# Reworking a nanobody against a response regulator: what each swap did

The target is a response regulator from Methanohalophilus, and the sequence below may be only one domain of it. Proteins of this family typically pass on a signal when an aspartate is phosphorylated. The binder is a nanobody of 117 residues, numbered here sequentially along the chain rather than by an antibody scheme.

Target sequence: MHISEHPRIVIVEDEMIVAMGIKLKLESMGYVCSMVSNGLSALKVVRKQNPDVILMDIILKGEIDGVETAALIKKNYDIPLIFLTGDSSAETRERALAVSPAAFIEKPFMDIELKDAIENALYSRMIKPNIRRKYSIRL

Starting nanobody: QVQLVESGGGLVQAGGSLRLSCAASGISSPFDFMAWYRQDPGKQRALVARILESGLATYDDSVKGRFTISRDNAKNTVHLQMNSLKPEDTAVYYCNAFRLEDIKLYWGQGTQVTVSS

Predicted complex (target, then binder):
């Protein structure tokens, strides 16, 4: 896994103006971003691109919501996931926290909040024991 | 081929109960989620309840506290216990399932639920 060159972030957000705003901010910080507007498309992109971080809006239109999408991703991939929320009930927040996200950020957020959450997620993934590195060390 | 077959629909008086069941065939592992949708006359299908393989359930607000979704992963079945039924619950109910392996949604043929006042 190489995340040192240009970390790849998938933005899952059904409001295109919001998604583009986030993408432009993150690209100015040196990240490579992809945008998808629903949960099923997110699953396809995650499988194809193996991103370094996922930004997930809790409220998504379509067949599955953001919490359900996140649960499926976390079950099948070791990728840190950050929830973004603009309007959520206590019930929705509790469901989202049960997925064990890397961070949970309320909209509106400052650029520094997003930057810090992404950096912390990338750092935590980098220091996590790597199965391939473990096997190499044993040799 | 994957097939979903619903059962348990029918006619019931308001305030009554029904239990819908859906059995899956043609698959060797549990679906990543199973769900019930309903279709009112002239409208699109709408989610009633969904349950992940883990047991995490989601309900439409109109049925919370009245309906309970459950599943048996070993049998690949899903159930919807429908209590305190209202005439507004009258619809065709569809079983739905999702498999992450191919990122595909599967649908049953539907079962009619009619709640008389």
């Amino acid at each position: 896994m190489h995340i040192s060159e240009h970390p790849r972030i998938v933005i899952v957000e059904d409001e295109m103006i919001v998604a583009m705003g986030i993408k432009l901010k993150l690209e100015s910080m040196g990240y490579v971003c992809s945008m998808v507007s629903n949960g099923l498309s997110a699953l396809k992109v995650v499988r194809k691109q193996n991103p370094d971080v996922i930004l997930m809006d809790i409220i998504l239109k379509g067949e599955i919501d953001g919490v359900e999408t996140a649960a499926l991703i976390k079950k099948n991939y070791d990728i840190p996931l950050i929830f973004l929320t603009g309007d959520s009930s206590a019930e929705t927040r509790e469901r989202a926290l049960a997925v064990s996200p890397a961070a949970f950020i309320e909209k509106p957020f400052m650029d520094i909040e997003l930057k810090d959450a992404i950096e912390n997620a990338l750092y935590s993934r980098m220091i996590k024991p790597n199965i391939r590195r473990k096997y190499s060390i044993r040799l | 081929q994957v097939q979903l077959v619903e059962s348990g629909g029918g006619l019931v008086q308001a305030g009554g109960s029904l239990r819908l069941s859906c059995a899956a065939s043609g698959i060797s592992s549990p679906f990543d989620f199973m769900a019930w949708y309903r279709q009112d006359p002239g409208k699109q299908r709408a989610l009633v309840a969904r349950i992940l393989e883990s047991g995490l359930a989601t309900y439409d607000d109109s049925v919370k506290g009245r309906f309970t979704i459950s599943r048996d992963n070993a049998k690949n079945t899903v159930h919807l216990q429908m209590n305190s039924l209202k005439p507004e619950d009258t619809a065709v109910y569809y079983c739905n399932a999702f498999r992450l392996e191919d990122i595909k949604l599967y649908w049953g043929q539907g079962t009619q639920v009619t709640v008389s006042s």

The starting nanobody had no settled position on the target: the modelling gave no placement that could be trusted, so its contacts can't be described. Everything said here about binding comes from computed structures, and nothing was measured in a lab. Each mutant below carries one swap and is compared with the reference, meaning the best design up to that point.

## Phe33Ile, in CDR1

The modelled interface deteriorated with this swap, so Phe33 stayed. It replaced an aromatic ring with a smaller, branched aliphatic side chain. Neither the reference nor the mutant had a trustworthy placement, so there are no contacts to explain the loss. The missing ring may have mattered, but that is only an inference.

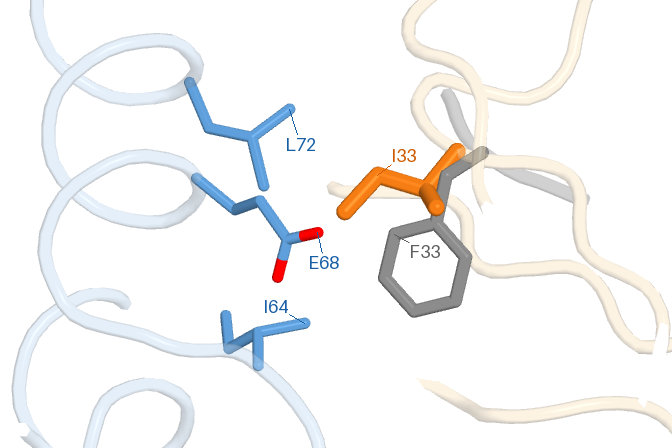
Close-up of Phe33Ile, with the old side chain in gray, the new one in orange, and target residues Ile64, Glu68 and Leu72 in blue. The close-ups each come from a single predicted structure, whose polar contacts are dashed; the discussion ignores those that don't recur across predictions.

## Leu105Ala, in CDR3

Here too the prediction got worse, and Leu105 was kept. The swap cut a mid-sized hydrophobic side chain down to a single methyl group. Both versions still lacked a dependable pose, so the contacts are silent on the cause. Lost side-chain bulk is a plausible reason, no more.

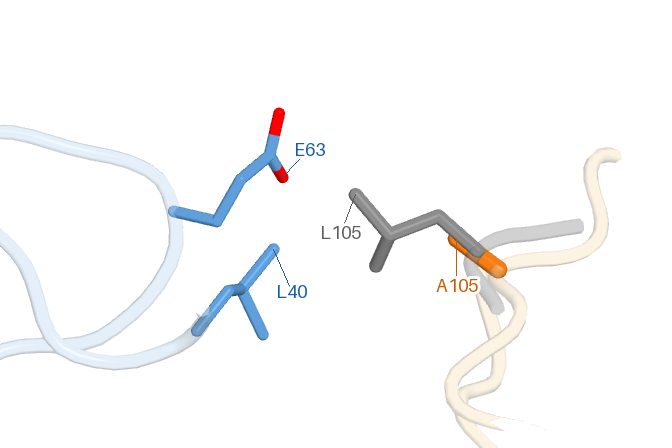
Close-up of Leu105Ala, with target residues Leu40 and Glu63 drawn.

## Ile103Met, in CDR3

This mutant improved the modelled interface and became the new reference. Ile103 had no reliable contacts to compare, because the earlier design had no settled pose. Met103, in contrast, was placed against the target's Leu43 and Lys44. Methionine is longer and more flexible than isoleucine, which probably helps it lie along a leucine and the aliphatic part of a lysine.

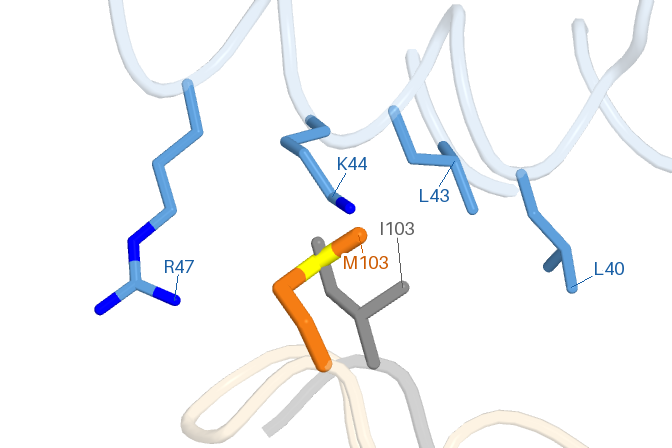
Close-up of Ile103Met, with target residues Leu40, Leu43, Lys44 and Arg47 drawn.

## Leu52Tyr, in CDR2

The modelled interface deteriorated badly, and the reference kept Leu52. In the reference, this leucine rested against the target's Glu68 and Leu72. With tyrosine there, the prediction no longer settled on a placement at all. The likely trouble is size: tyrosine is much bulkier than leucine and brings a polar hydroxyl to a spot that a compact hydrophobic group had filled.

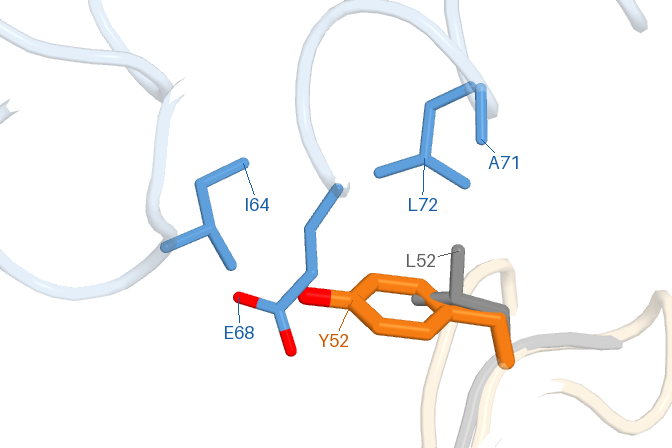
Close-up of Leu52Tyr, the mutant laid onto the earlier design's pose, with target residues Ile64, Glu68, Ala71 and Leu72 drawn.

## Arg50Tyr, in CDR2

This was another large deterioration, so Arg50 remained. Arg50 had been doing several jobs: its side chain hydrogen-bonded to the backbone of the target's Glu63, lay against Ile64, and formed a salt bridge with Glu68. The mutant had no dependable pose. Tyrosine carries no positive charge, so it cannot replace the salt bridge to Glu68, and that is probably a good part of the loss.

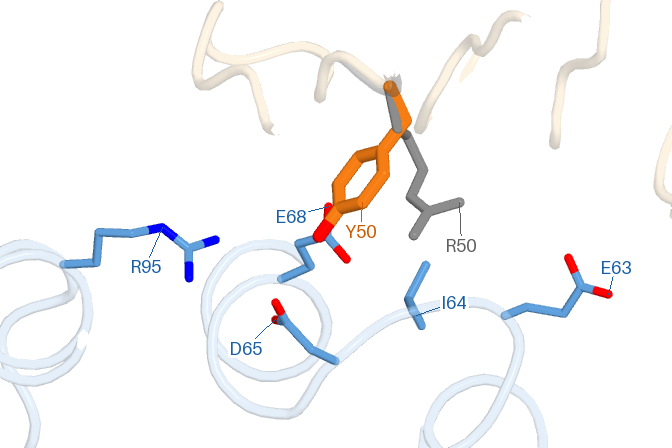
Close-up of Arg50Tyr, the mutant laid onto the earlier design's pose, with target residues Glu63, Ile64, Asp65, Glu68 and Arg95 drawn.

## Leu105Phe, in CDR3

The modelled interface held level, and the reference was left as it was. Leu105 had touched both Leu40 and Glu63 of the target, while Phe105 kept only the contact with Leu40. Both side chains are hydrophobic and can sit against a leucine, which may be why the exchange cost nothing overall.

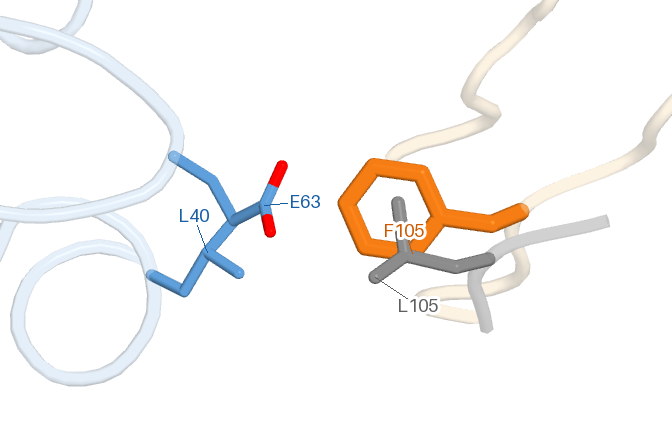
Close-up of Leu105Phe, with target residues Leu40 and Glu63 drawn.

## Thr58Tyr, in CDR2

The prediction deteriorated, and Thr58 stayed in the reference. The threonine had hydrogen-bonded to the target's Glu68 and Arg95. Tyr58 made only slight contact with Asp65, Glu68 and Arg95, with neither hydrogen bond kept. Elsewhere, the binder's Asp32 gained contact with Leu72 and Met103 with Arg47, but Leu52 lost its hold on Leu72. Tyrosine also has a hydroxyl, so its much greater size is the likelier problem.

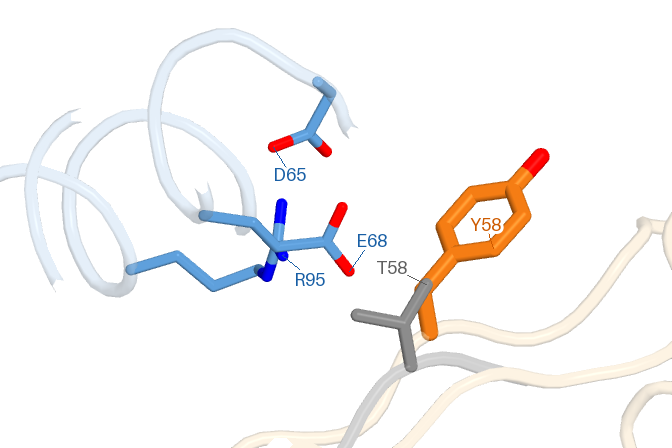
Close-up of Thr58Tyr, with target residues Asp65, Glu68 and Arg95 drawn.

## Ala57Ile, in CDR2

With this swap the modelled interface improved, and Ile57 was carried forward into the reference. Ala57 had no lasting contact with the target, and Ile57 itself only grazed Arg95. The clearer change was next door, where the binder's Leu56 now lay against Val67 and Glu68. The larger side chain at 57 may favor a loop shape that presents Leu56 better, though the contacts alone do not prove it.

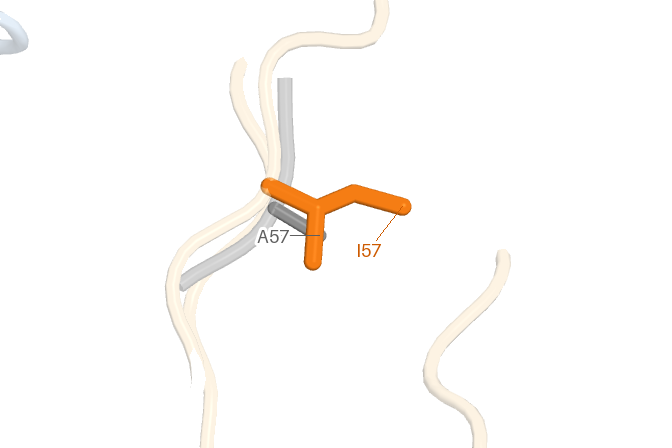
Close-up of Ala57Ile, where no target residue is close enough to be drawn.

## Ser54Thr, in CDR2

This mutant came out even with the reference, which kept Ser54. The serine had made only faint contact with the target's Lys75, and the threonine sat against it more firmly. The extra methyl group probably accounts for the fuller contact, but it brought no predicted benefit overall.

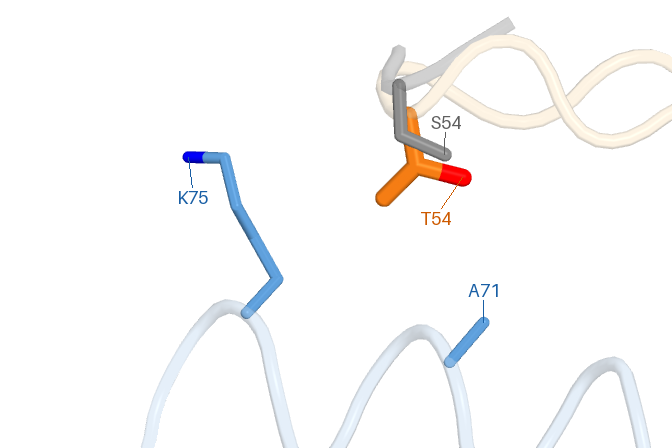
Close-up of Ser54Thr, with target residues Ala71 and Lys75 drawn.

## Asp102Glu, in CDR3

Nothing much changed in the modelled interface, and Asp102 was retained. The aspartate had brushed the target's Arg47, and the glutamate had no lasting contact. Both side chains are negatively charged, but no salt bridge to Arg47 appeared with either. So little contact was at stake that a neutral result is unsurprising.

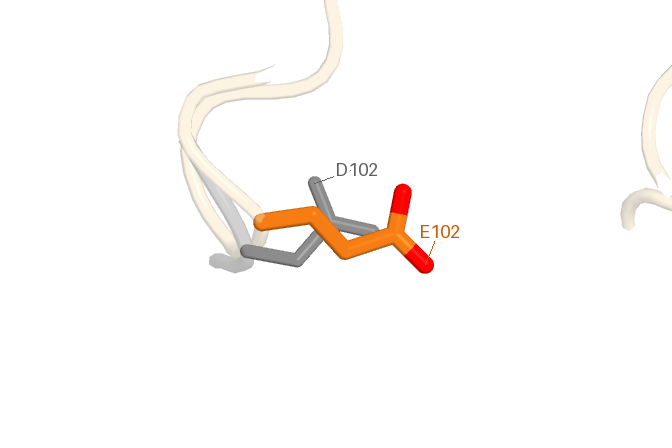
Close-up of Asp102Glu, where no target residue is close enough to be drawn.

## Thr58Pro, in CDR2

The modelled interface deteriorated heavily, and the reference held on to Thr58. The threonine's hydrogen bonds to the target's Glu68 and Arg95 were again what stood to be lost, and this time the whole placement became unreliable. Proline's side chain has no hydrogen-bonding group, and its ring restricts the backbone. Either could have contributed.

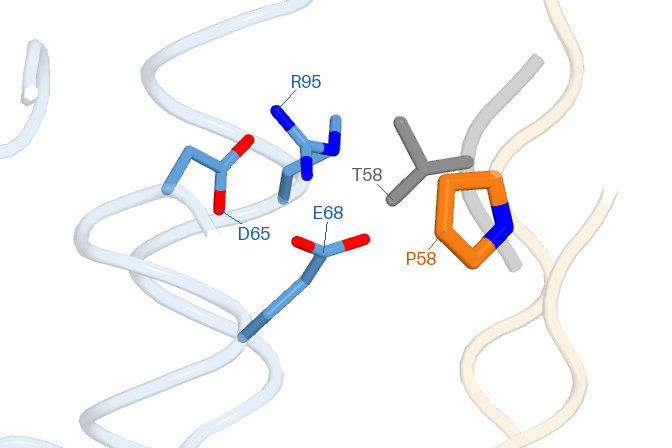
Close-up of Thr58Pro, with target residues Asp65, Glu68 and Arg95 drawn.

## Leu52Pro, in CDR2

This swap also caused a severe deterioration, leaving Leu52 in the reference. The leucine's contacts with the target's Glu68 and Leu72 gave way to a model with no trustworthy pose. Proline is hydrophobic too, so greasiness alone does not seem to be enough. Its shorter, rigid ring probably cannot fill the space as leucine does.

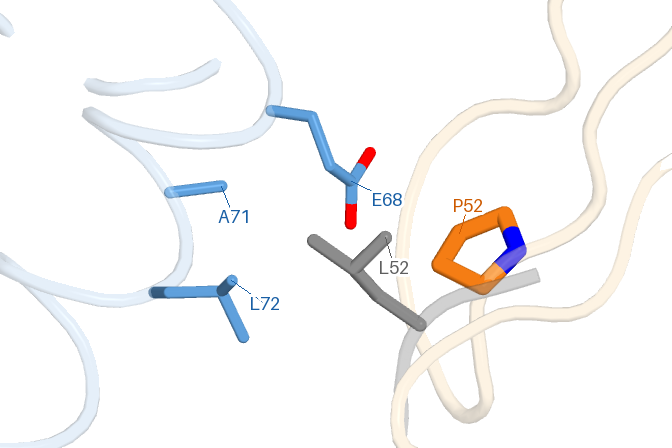
Close-up of Leu52Pro, with target residues Glu68, Ala71 and Leu72 drawn.

## Leu100Gln, in CDR3

The modelled interface improved, and Gln100 joined the reference. Leu100 had rested against the target's Leu43, Asn76 and Tyr77, while its backbone hydrogen-bonded to Arg47. Gln100 kept the Leu43 contact and the backbone bond, gave up Asn76 and Tyr77, and gained a side-chain hydrogen bond to the backbone of Leu72. Elsewhere, Asp32 formed a salt bridge with Lys75, while the backbone bond from the binder's Glu101 to Arg47 was lost. Glutamine's polar end, which leucine lacks, plausibly explains the new bond to Leu72.

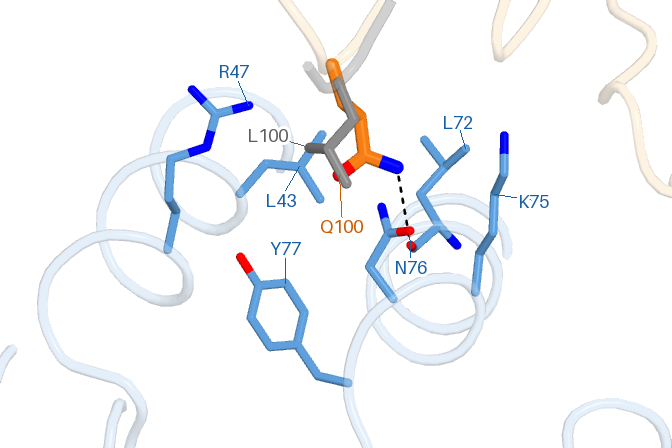
Close-up of Leu100Gln, with target residues Leu43, Arg47, Leu72, Lys75, Asn76 and Tyr77 drawn.

## Leu105Gln, in CDR3

The modelled interface was essentially unchanged, and Leu105 stayed. Its contacts with the target's Leu40 and Glu63 thinned to a light touch once glutamine took its place. Glutamine is close to leucine in size but polar, so this spot seems to tolerate some loss of hydrophobic character.

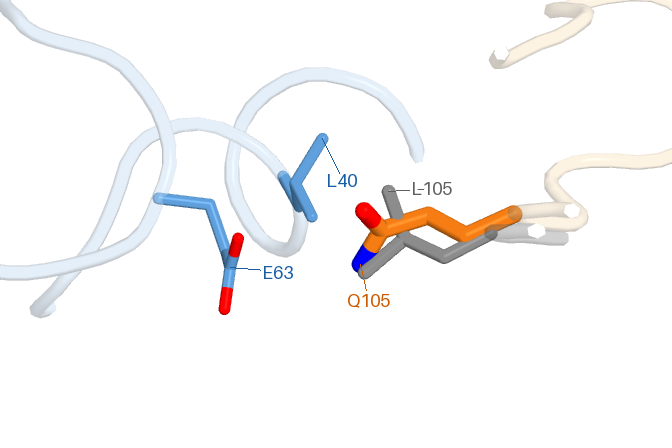
Close-up of Leu105Gln, with target residues Leu40 and Glu63 drawn.

## Pro30Thr, in CDR1

The prediction was indifferent to this swap, and Pro30 remained. Neither proline nor threonine had a lasting contact with the target, so a change in side chain had little to act on.

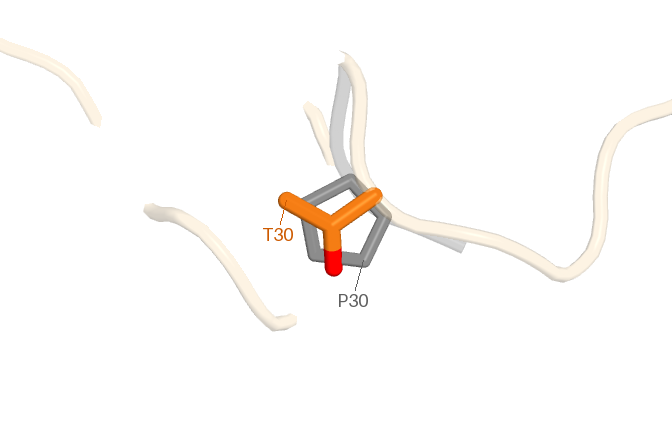
Close-up of Pro30Thr, where no target residue is close enough to be drawn.

## Thr58His, in CDR2

The modelled interface deteriorated, so the reference kept Thr58. Its hydrogen bonds to the target's Glu68 and Arg95 were replaced by weak contacts with Asp65, Glu68 and Arg95. Histidine can hydrogen-bond, so polarity alone does not appear to satisfy this position. Its bulkier ring is a likely obstacle.

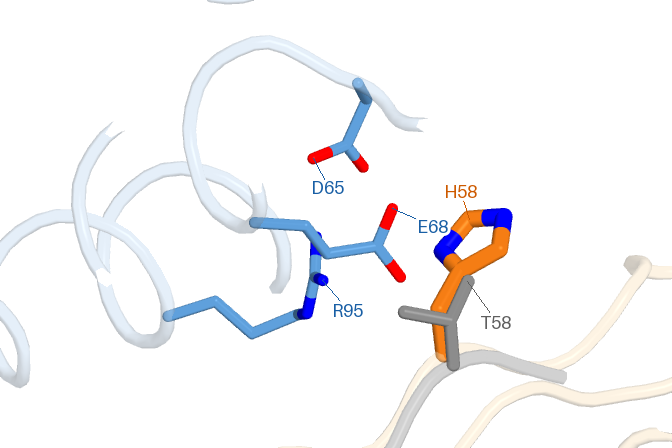
Close-up of Thr58His, with target residues Asp65, Glu68 and Arg95 drawn.

## Ser29Gly, in CDR1

This mutant matched the reference, which was left unchanged. Ser29 had no lasting contact with the target, and neither did Gly29, so removing the small side chain took nothing from the interface.

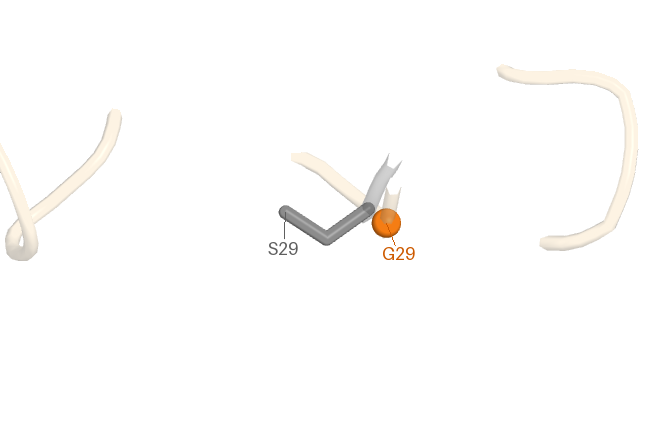
Close-up of Ser29Gly, where no target residue is close enough to be drawn.

## The best design, and what this target wants

The best design carries Ile103Met, Ala57Ile and Leu100Gln. Its modelled interface is far better than the starting one, and its predicted pose is confident.

Final nanobody: QVQLVESGGGLVQAGGSLRLSCAASGISSPFDFMAWYRQDPGKQRALVARILESGLITYDDSVKGRFTISRDNAKNTVHLQMNSLKPEDTAVYYCNAFRQEDMKLYWGQGTQVTVSS

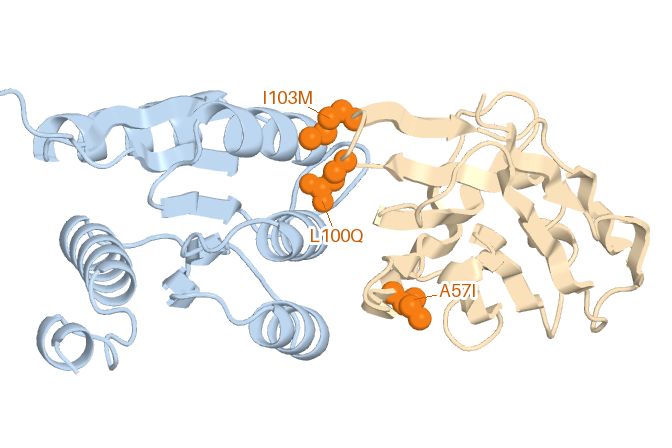
The whole final complex, with the target in pale blue, the binder in pale orange, and the side chains that differ from the start shown as orange spheres.

The predicted site mixes greasy patches (Leu40, Leu43, Ile64, Val67, Leu72) with charged residues (Lys44, Arg47, Glu63, Glu68, Lys75, Glu91, Arg95). The predictions favor a binder that serves both.

CDR2 carries much of the load. Position 50 favors arginine, which pairs with Glu68 and also reaches Glu63 and Ile64. Position 52 wants leucine against Glu68 and Leu72; bulky tyrosine and rigid proline both fared very badly. Position 58 wants a small side chain that can hydrogen-bond to Glu68 and Arg95, as threonine does; tyrosine, histidine and proline all lost ground. Isoleucine is favored at 57, perhaps through its effect on Leu56.

In CDR3, a long, flexible hydrophobic side chain suits position 103, beside Leu43, Lys44 and Arg47. Glutamine suits position 100, where it can touch Leu43 and bond to the backbone of Leu72. Position 105 accepts leucine, phenylalanine or glutamine, but alanine looked too small, with the caveat that it was tried before any pose had settled.

In CDR1, Phe33 lies against Ile64 and Leu72 in the final model, which fits the loss seen with isoleucine. Asp32 pairs with Lys75, and so does Glu53 in CDR2, so negative charge looks useful there, although neither residue was itself varied. Swaps at 29 and 30, which lie away from the target, made no difference.

The main things to avoid are losing the positive charge at 50, and putting proline or a bulky ring at 52 or 58.